The starting design was a nanobody directed at a cupin domain-containing protein from Pseudomonadota.

Target: MFSQYDPKKVEWRRVTDPSCTAFHVEFDYSLLGYDLPSQRLDMMLRYVNQGHCRRHRHRASTMTLVLEGEQHLDEFQPGGTTKRIVRKAGDYAIAPVDALPHDEWGGENGGTVIYSLHAPDGIIFEYFNEDMTETWTTSIEEFVASWEKGSVYGWQPEAAGRRNVRAGPRPVTGGARNSPGPVRPG

Starting nanobody: QVKLEESGGGLVQAGRSLRLSCAASEHIEDYYLVGWFRQAPGKERESVAVISNLIDRKSYADSVKGRFTISRDNAKKTLYLQMNSLKPEDTAVYYCAALKDMFDGDISWGQGTQVTVSS

Folding the sequences together gives this model.
């Protein structure tokens, strides 16, 4: 049985992080499916408003397919250099567990990717602060719980069954000059 | 960012107990993660005990399982670490930490409280 990709039927949720001052954090994500016994999770990301994901590494083995636009990665190499990777619509890649840390965005025009993740220890992502002196991880269970319960603080899903009363943040159609949020001591 | 203040550290003999407290400026029960970390001289900071509030799960370092218990008192905005059967290798500065959301924010740290376990 096959399903057709239809971005109008995807339940997108917007993430922002005003505490990150190095770059503008903003993207959409969607949980497509998961299976805890097999430690698998499939998700989509959509890069919007020239925003980035928060700096992270994939702890899970990750299949990537670019559905629309582009995926740009700055991958941090041993020794302090970076490697730029650009994937375009139709491109497929697979990476083993414990990939190098990267910055991730959609370039000038954005993009949409699907990830299929397999995490033998249940951990899918490890996030970093800007200078990479602090880290935290997210498990499949935590990702699923976040999706099922909604945002913990300060964020409301755009697609949640809202009534006619205004609620939650609105998507931003911004240029490259959006101001970052205040600096937070770590 | 939440302000965190540890207390309850000190000098204690091996085999005895100590309870650390972390007073928070905000309600921490809806934070994604709260926990205790420690740093011994010349070592990197390590996780000791963490509550994932999102999935209601407590996790402990192998070296402290069965001896330490993490808990919180929501009315008092306080995180606790009960440390039993203390060993000299538990000597470290202990830090309270909180992370508000899985995607949003940096880890907030307390200033630390010294625990010294003598033989």
């Amino acid at each position: 049985m096959f399903s057709q990709y239809d971005p109008k039927k995807v339940e997108w949720r917007r993430v922002t992080d005003p505490s990150c001052t190095a770059f503008h954090v903003e993207f959409d994500y969607s949980l497509l499916g998961y299976d805890l016994p097999s430690q698998r999770l499939d998700m989509m990301l959509r890069y919007v408003n020239q925003g980035h994901c928060r700096r992270h590494r994939h702890r899970a083995s990750t299949m990537t397919l670019v559905l629309e636009g582009e995926q740009h990665l700055d991958e941090f190499q041993p020794g302090g250099t970076t490697k730029r990777i650009v994937r375009k619509a139709g491109d497929y890649a697979i990476a083993p567990v414990d990939a190098l840390p990267h910055d991730e965005w959609g370039g000038e025009n954005g993009g949409t990717v699907i990830y299929s993740l397999h995490a033998p220890d249940g951990i899918i992502f490890e996030y970093f602060n800007e200078d990479m002196t602090e880290t935290w991880t997210t498990s499949i269970e935590e990702f699923v719980a976040s999706w099922e319960k909604g945002s913990v603080y300060g964020w409301q899903p755009e697609a949640a069954g809202r009534r006619n009363v205004r609620a939650g943040p609105r998507p931003v159609t911004g240029g490259a000059r959006n101001s970052p949020g205040p600096v937070r001591p770590g | 960012q939440v302000k965190l203040e540890e207390s309850g550290g000190g000098l204690v003999q091996a085999g005895r107990s100590l309870r650390l407290s972390c007073a928070a400026s905000e309600h921490i029960e809806d934070y994604y993660l709260v926990g205790w970390f420690r740093q011994a001289p010349g070592k990197e900071r390590e996780s000791v005990a963490v509550i994932s509030n999102l999935i209601d799960r407590k996790s402990y370092a192998d070296s402290v399982k069965g001896r330490f218990t993490i808990s919180r008192d929501n009315a008092k905005k306080t995180l606790y670490l009960q440390m039993n059967s203390l060993k000299p290798e538990d000597t470290a500065v202990y830090y309270c930490a909180a992370l508000k959301d899985m995607f949003d924010g940096d880890i907030s740290w307390g200033q630390g409280t010294q625990v010294t376990v003598s033989s």

Residues are numbered sequentially along each chain, not by an antibody scheme. Every structure and outcome described here was computed, not measured.

The nanobody's CDR1 and CDR2 lay against a target helix bearing Glu141 and Glu142. CDR3 reached the neighboring strands, setting Phe103 among the target's Val15, Tyr29, Tyr127 and Phe143.

## Candidate 1: Ile107→Trp

Ile107, in CDR3, rested on the target's Trp136. With tryptophan there, the candidate scored above the start, and the edit was kept. Trp107 met the same partner, probably offering it a broader surface. The pose shifted: the nanobody's Arg45 gained a salt bridge to target Glu134, while its Asp106 lost one to target Arg54.

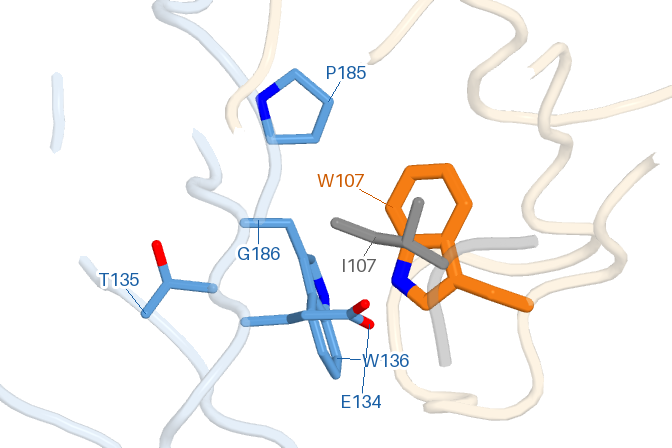
Ile107→Trp beside target Glu134 and Trp136, with the old side chain gray, the new one orange and target residues blue. These views use one predicted model apiece and draw its polar contacts as dashes; the discussion ignores those that don't recur across predictions.

## Candidate 2: Lys100→Gly

Lys100, in CDR3, now had no lasting target contact. Removing its side chain left the score about level, and the edit was not kept. Gly100 only grazed the target's Tyr153, suggesting that the lysine had contributed little.

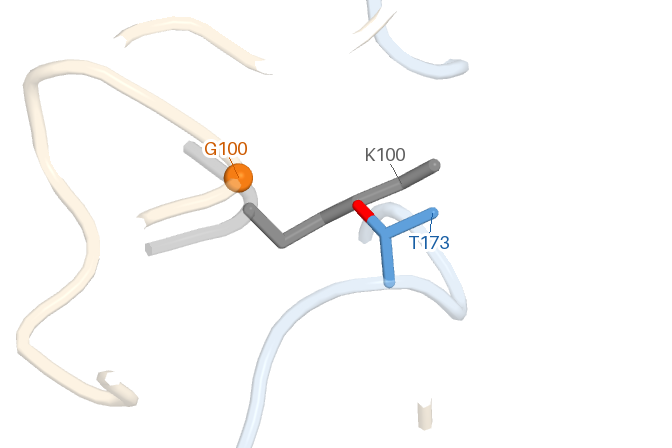
Lys100→Gly, shown with target Thr173.

## Candidate 3: Asn53→Asp

Asn53, in CDR2, made no consistent contact with the target. The aspartate version was a far poorer predicted binder and could not be placed reliably. Contacts did not explain this, though added negative charge may have been unwelcome near an acidic helix.

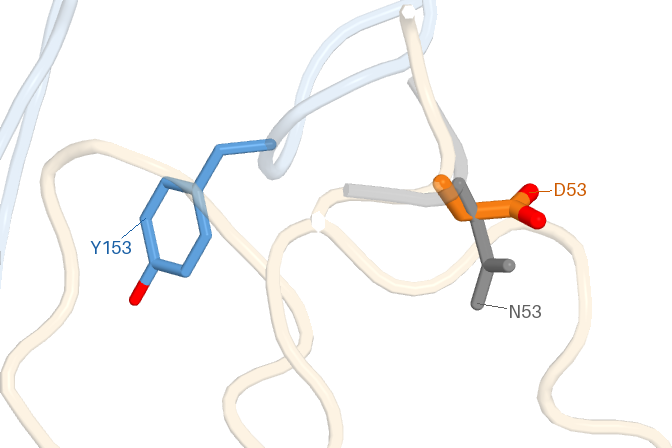
Asn53→Asp, shown with target Tyr153.

## Candidate 4: Ser59→Glu

Ser59, in CDR2, also lacked a regular partner. This candidate roughly tied the best design so far and was set aside. Glu59 reached Asn178 and Pro180 in the target's tail, but the added contact brought no evident benefit.

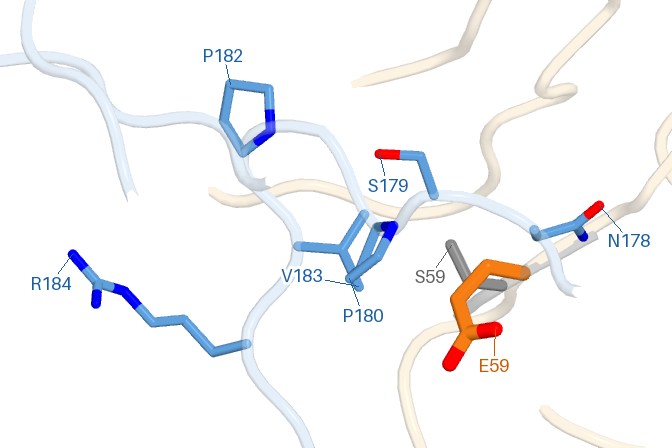
Ser59→Glu near target Asn178 and Pro180.

## Candidate 5: Met102→Ile

Met102, in CDR3, lay against the target's Thr138, Glu142, Phe143 and Ser146. Isoleucine made a far better predicted binder and was carried forward. In a shifted pose, Ile102 retained all those partners except Glu142. A compact, less flexible hydrophobic side chain may have fitted this spot more snugly.

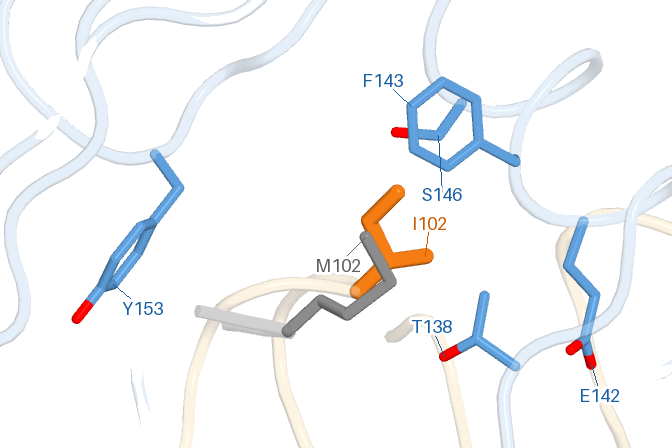
Met102→Ile among target Thr138, Glu142, Phe143 and Ser146.

## Candidate 6: Tyr31→Ser

Tyr31, in CDR1, had no stable hold on the target. The serine candidate scored below the best design so far. Ser31 brushed the target's Tyr153, and the nanobody's Asp101 lost contact with that residue. The tyrosine ring may have helped position the neighboring loops.

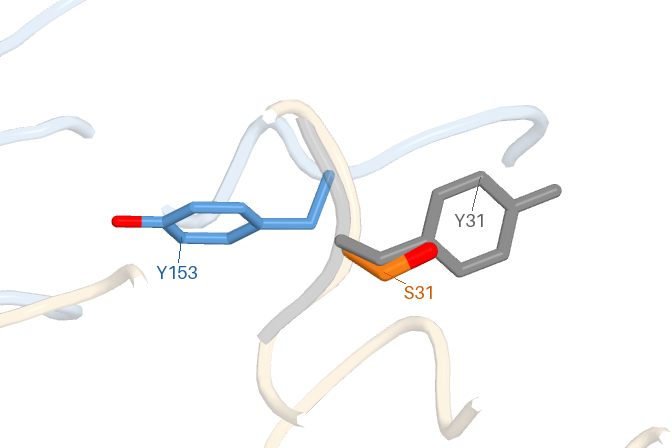
Tyr31→Ser near target Tyr153.

## Candidate 7: Ser59→Val

The nanobody's Ser59, still without a steady partner, became valine. The score fell far below that of the best design so far. The pose shifted, and Val59 touched the target's Asp131. Since glutamate had been tolerated earlier, this position may prefer a polar side chain.

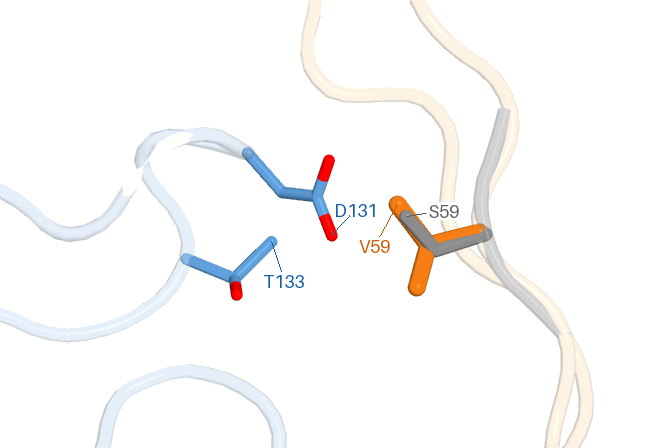
Ser59→Val near target Asp131 and Thr133, with the old binder laid onto the new pose.

## Candidate 8: Phe103→Asn and Asp106→Ile

In CDR3, Phe103 nestled among the target's Val15, Phe27, Tyr29 and Phe143, while Asp106 touched target Ser19. The pair of edits gave a far poorer predicted binder, with no dependable pose. Asparagine would suit that hydrophobic pocket poorly, but neither edit was tried alone.

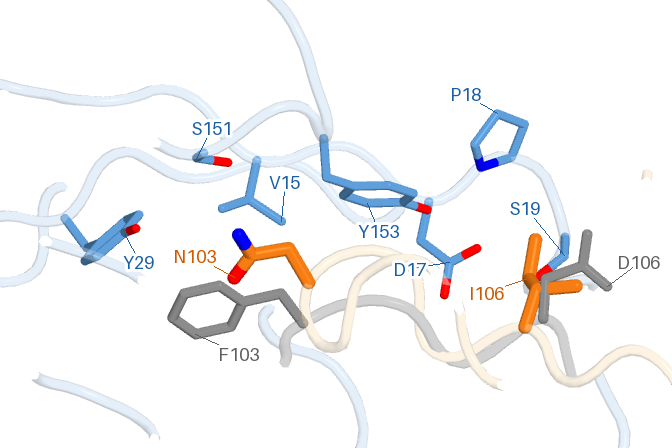
Phe103→Asn and Asp106→Ile, laid onto the earlier pose near target Val15, Ser19 and Tyr29.

## Candidate 9: Ile55→His and Phe103→Val

Ile55, in CDR2, leaned on the target's Glu141 and Glu142, and Phe103 occupied the aromatic pocket. This candidate scored far below the best design so far, and its placement was uncertain. Valine may have left the pocket underfilled, although His55 could share the blame.

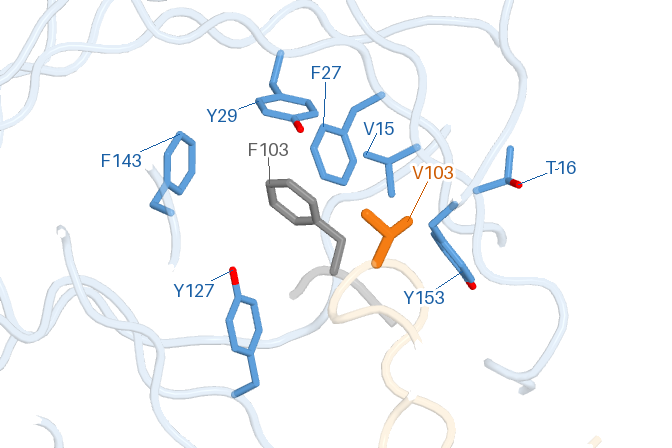
Phe103→Val, laid onto the earlier pose among target Val15, Phe27, Tyr29 and Phe143.

## Candidate 10: Arg57→Lys

Arg57, in CDR2, formed a salt bridge with the target's Glu141. Lysine scored about the same and was not adopted. Lys57 held no lasting contact, so that bridge appeared dispensable, at least with the positive charge preserved.

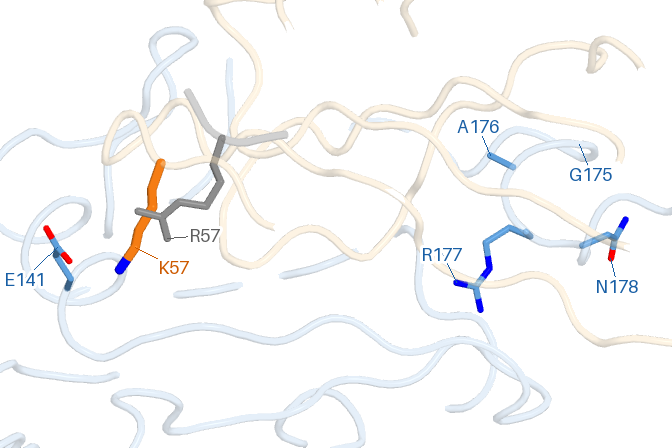
Arg57→Lys near target Glu141, Ala176 and Asn178.

## Candidate 11: Tyr32→Ser and Gly105→Thr

Tyr32, in CDR1, lay against the target's Glu142 and hydrogen-bonded to it, to Thr138 and to the Thr137 backbone. In CDR3, the Gly105 backbone hydrogen-bonded to target Asp17. The candidate was a far poorer predicted binder, and no trustworthy pose emerged. Losing the ring, crowding the glycine's loop, or both could have been responsible.

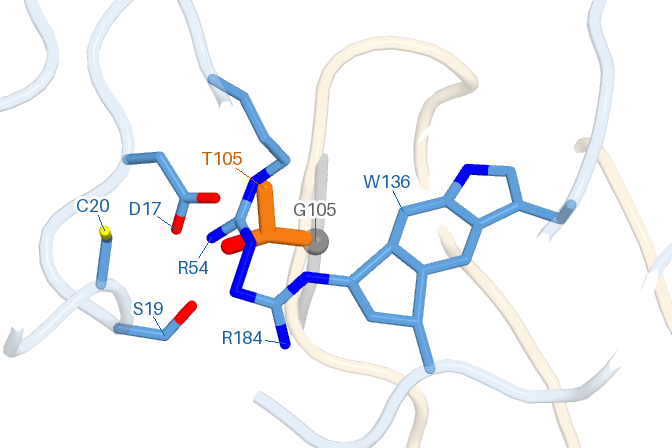
Gly105→Thr, laid onto the earlier pose near target Asp17, Arg54 and Trp136.

## Candidate 12: Tyr32→His and Gly105→Lys

The same nanobody residues, partners of target Glu142 and Asp17 respectively, received different replacements. The result scored far below the best design so far. The nanobody docked differently, with His32 disengaged and Lys105 hydrogen-bonded to target Thr135. Either edit might have undermined the original arrangement.

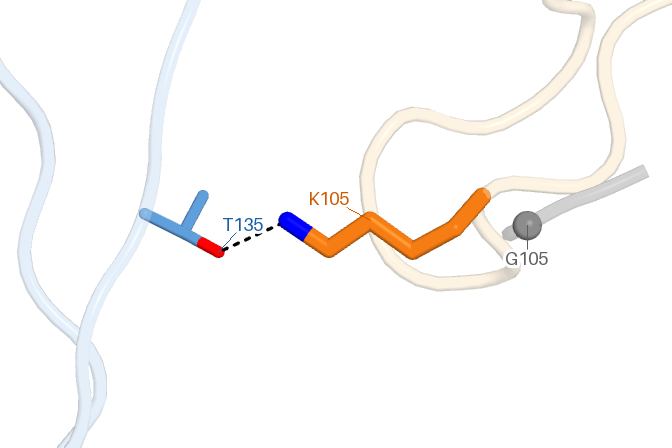
Gly105→Lys beside target Thr135, with the old binder laid onto the new pose.

## Candidate 13: Ile55→Val and Arg57→Ser

Both CDR2 residues touched the target's Glu141, and Ile55 also met Glu142. Shortening them produced a far poorer predicted binder with no reliable placement. Reduced packing and lost positive charge beside the acidic helix were both plausible causes.

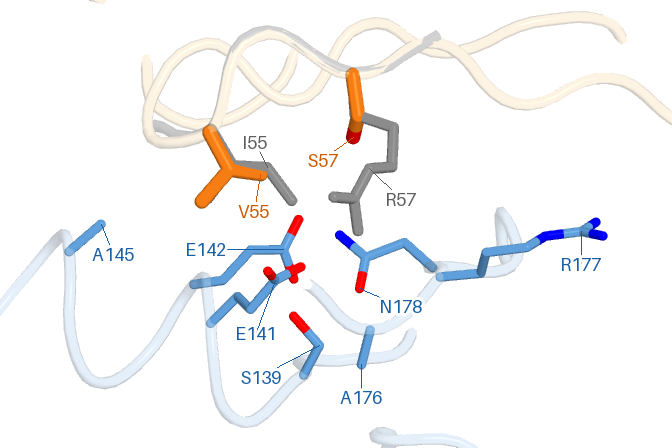
Ile55→Val and Arg57→Ser, laid onto the earlier pose near target Glu141 and Glu142.

## Candidate 14: Tyr32→Leu

This time the nanobody's Tyr32, which engaged target Thr137, Thr138 and Glu142, was changed alone. Leucine scored far below tyrosine and left the pose unresolved. Hydrophobic bulk was evidently insufficient, which pointed to the flat ring, the hydroxyl or both.

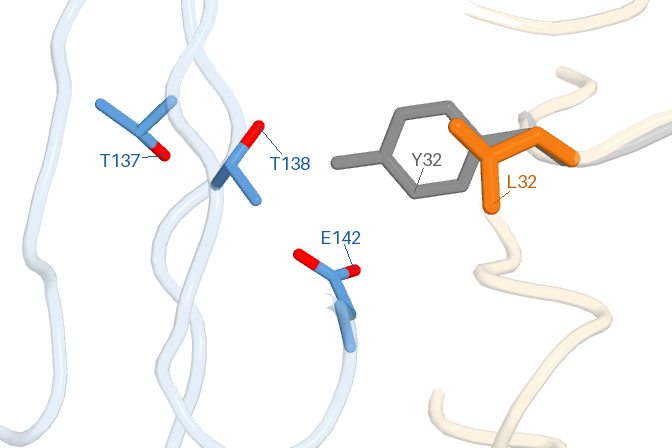
Tyr32→Leu, laid onto the earlier pose beside target Thr137, Thr138 and Glu142.

## Candidate 15: Lys100→Gly and Asp104→Thr

In CDR3, Lys100 skimmed the target's Val152, while Asp104 touched target Tyr153 and sat close to the like-charged Asp17. The candidate scored far above the best design so far, and both edits were kept.

Gly100 grazed Tyr153. Thr104 settled against Asp17 and made a backbone hydrogen bond to target Trp136, while Phe103 gained target Phe125. Relief of charge repulsion was a plausible reason, although the nanobody's Asp106 now approached Asp17. Gly100 alone had been neutral, but in an earlier design, so the credit could not go to Thr104 with certainty.

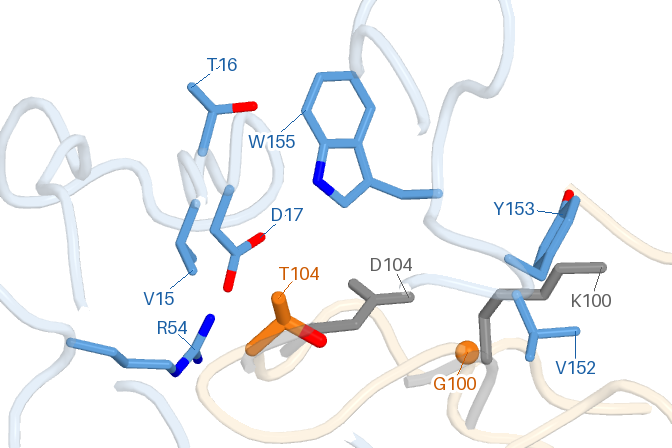
Asp104→Thr and Lys100→Gly near target Asp17, Val152 and Tyr153.

## Candidate 16: Tyr32→Phe

The nanobody's Tyr32 still hydrogen-bonded to target Thr137, Thr138 and Glu142. Phenylalanine was about as good a predicted binder, and tyrosine stayed. Phe32 lost those bonds but remained against Glu142. Taken with the leucine result, this suggested that the ring mattered more than the hydroxyl.

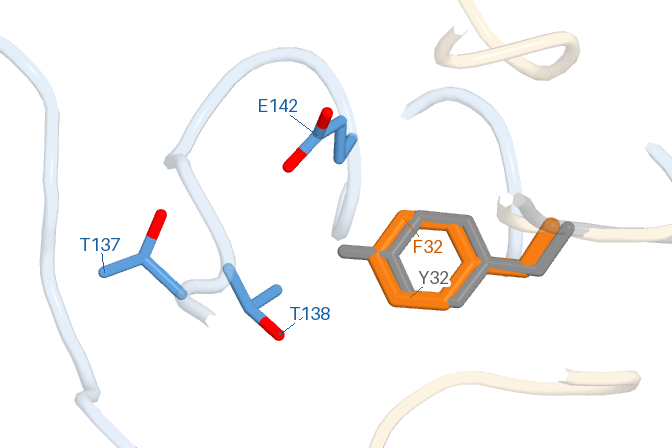
Tyr32→Phe beside target Thr137, Thr138 and Glu142.

## The resulting design

Candidate 15 was the best overall, carrying Lys100→Gly, Met102→Ile, Asp104→Thr and Ile107→Trp. It was a far better predicted binder than the start, with a confidently modelled interface that included framework contacts with the target's tail.

Final nanobody: QVKLEESGGGLVQAGRSLRLSCAASEHIEDYYLVGWFRQAPGKERESVAVISNLIDRKSYADSVKGRFTISRDNAKKTLYLQMNSLKPEDTAVYYCAALGDIFTGDWSWGQGTQVTVSS

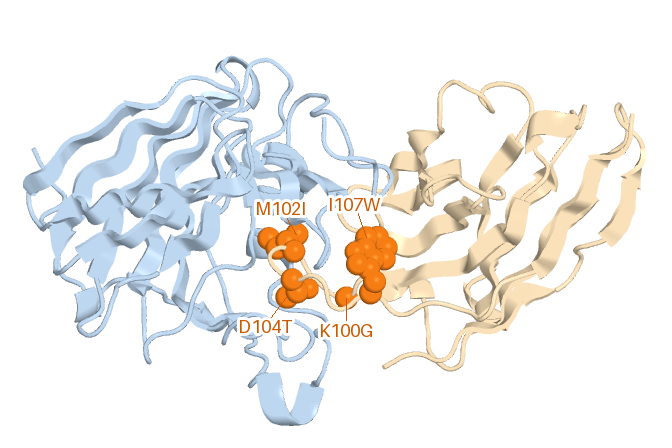
The whole final complex, with the target pale blue, the binder pale orange and side chains that differ from the start as orange spheres.

Against the target's helix, the predictions favor a six-membered aromatic ring at nanobody position 32 and a compact hydrophobic residue, isoleucine, at 102. They favor tryptophan at 107 against target Trp136. Beside target Asp17, they favor uncharged threonine at 104, accompanied by glycine at 100.

Paired edits gave weaker support for keeping the nanobody's Phe103 in the aromatic pocket, Gly105 beside Asp17, and Ile55 and a positive residue at 57 by the helix's glutamates. The predictions disfavor leucine at 32, serine at 31, aspartate at 53 and valine at 59, the last three at positions that had no steady target contact.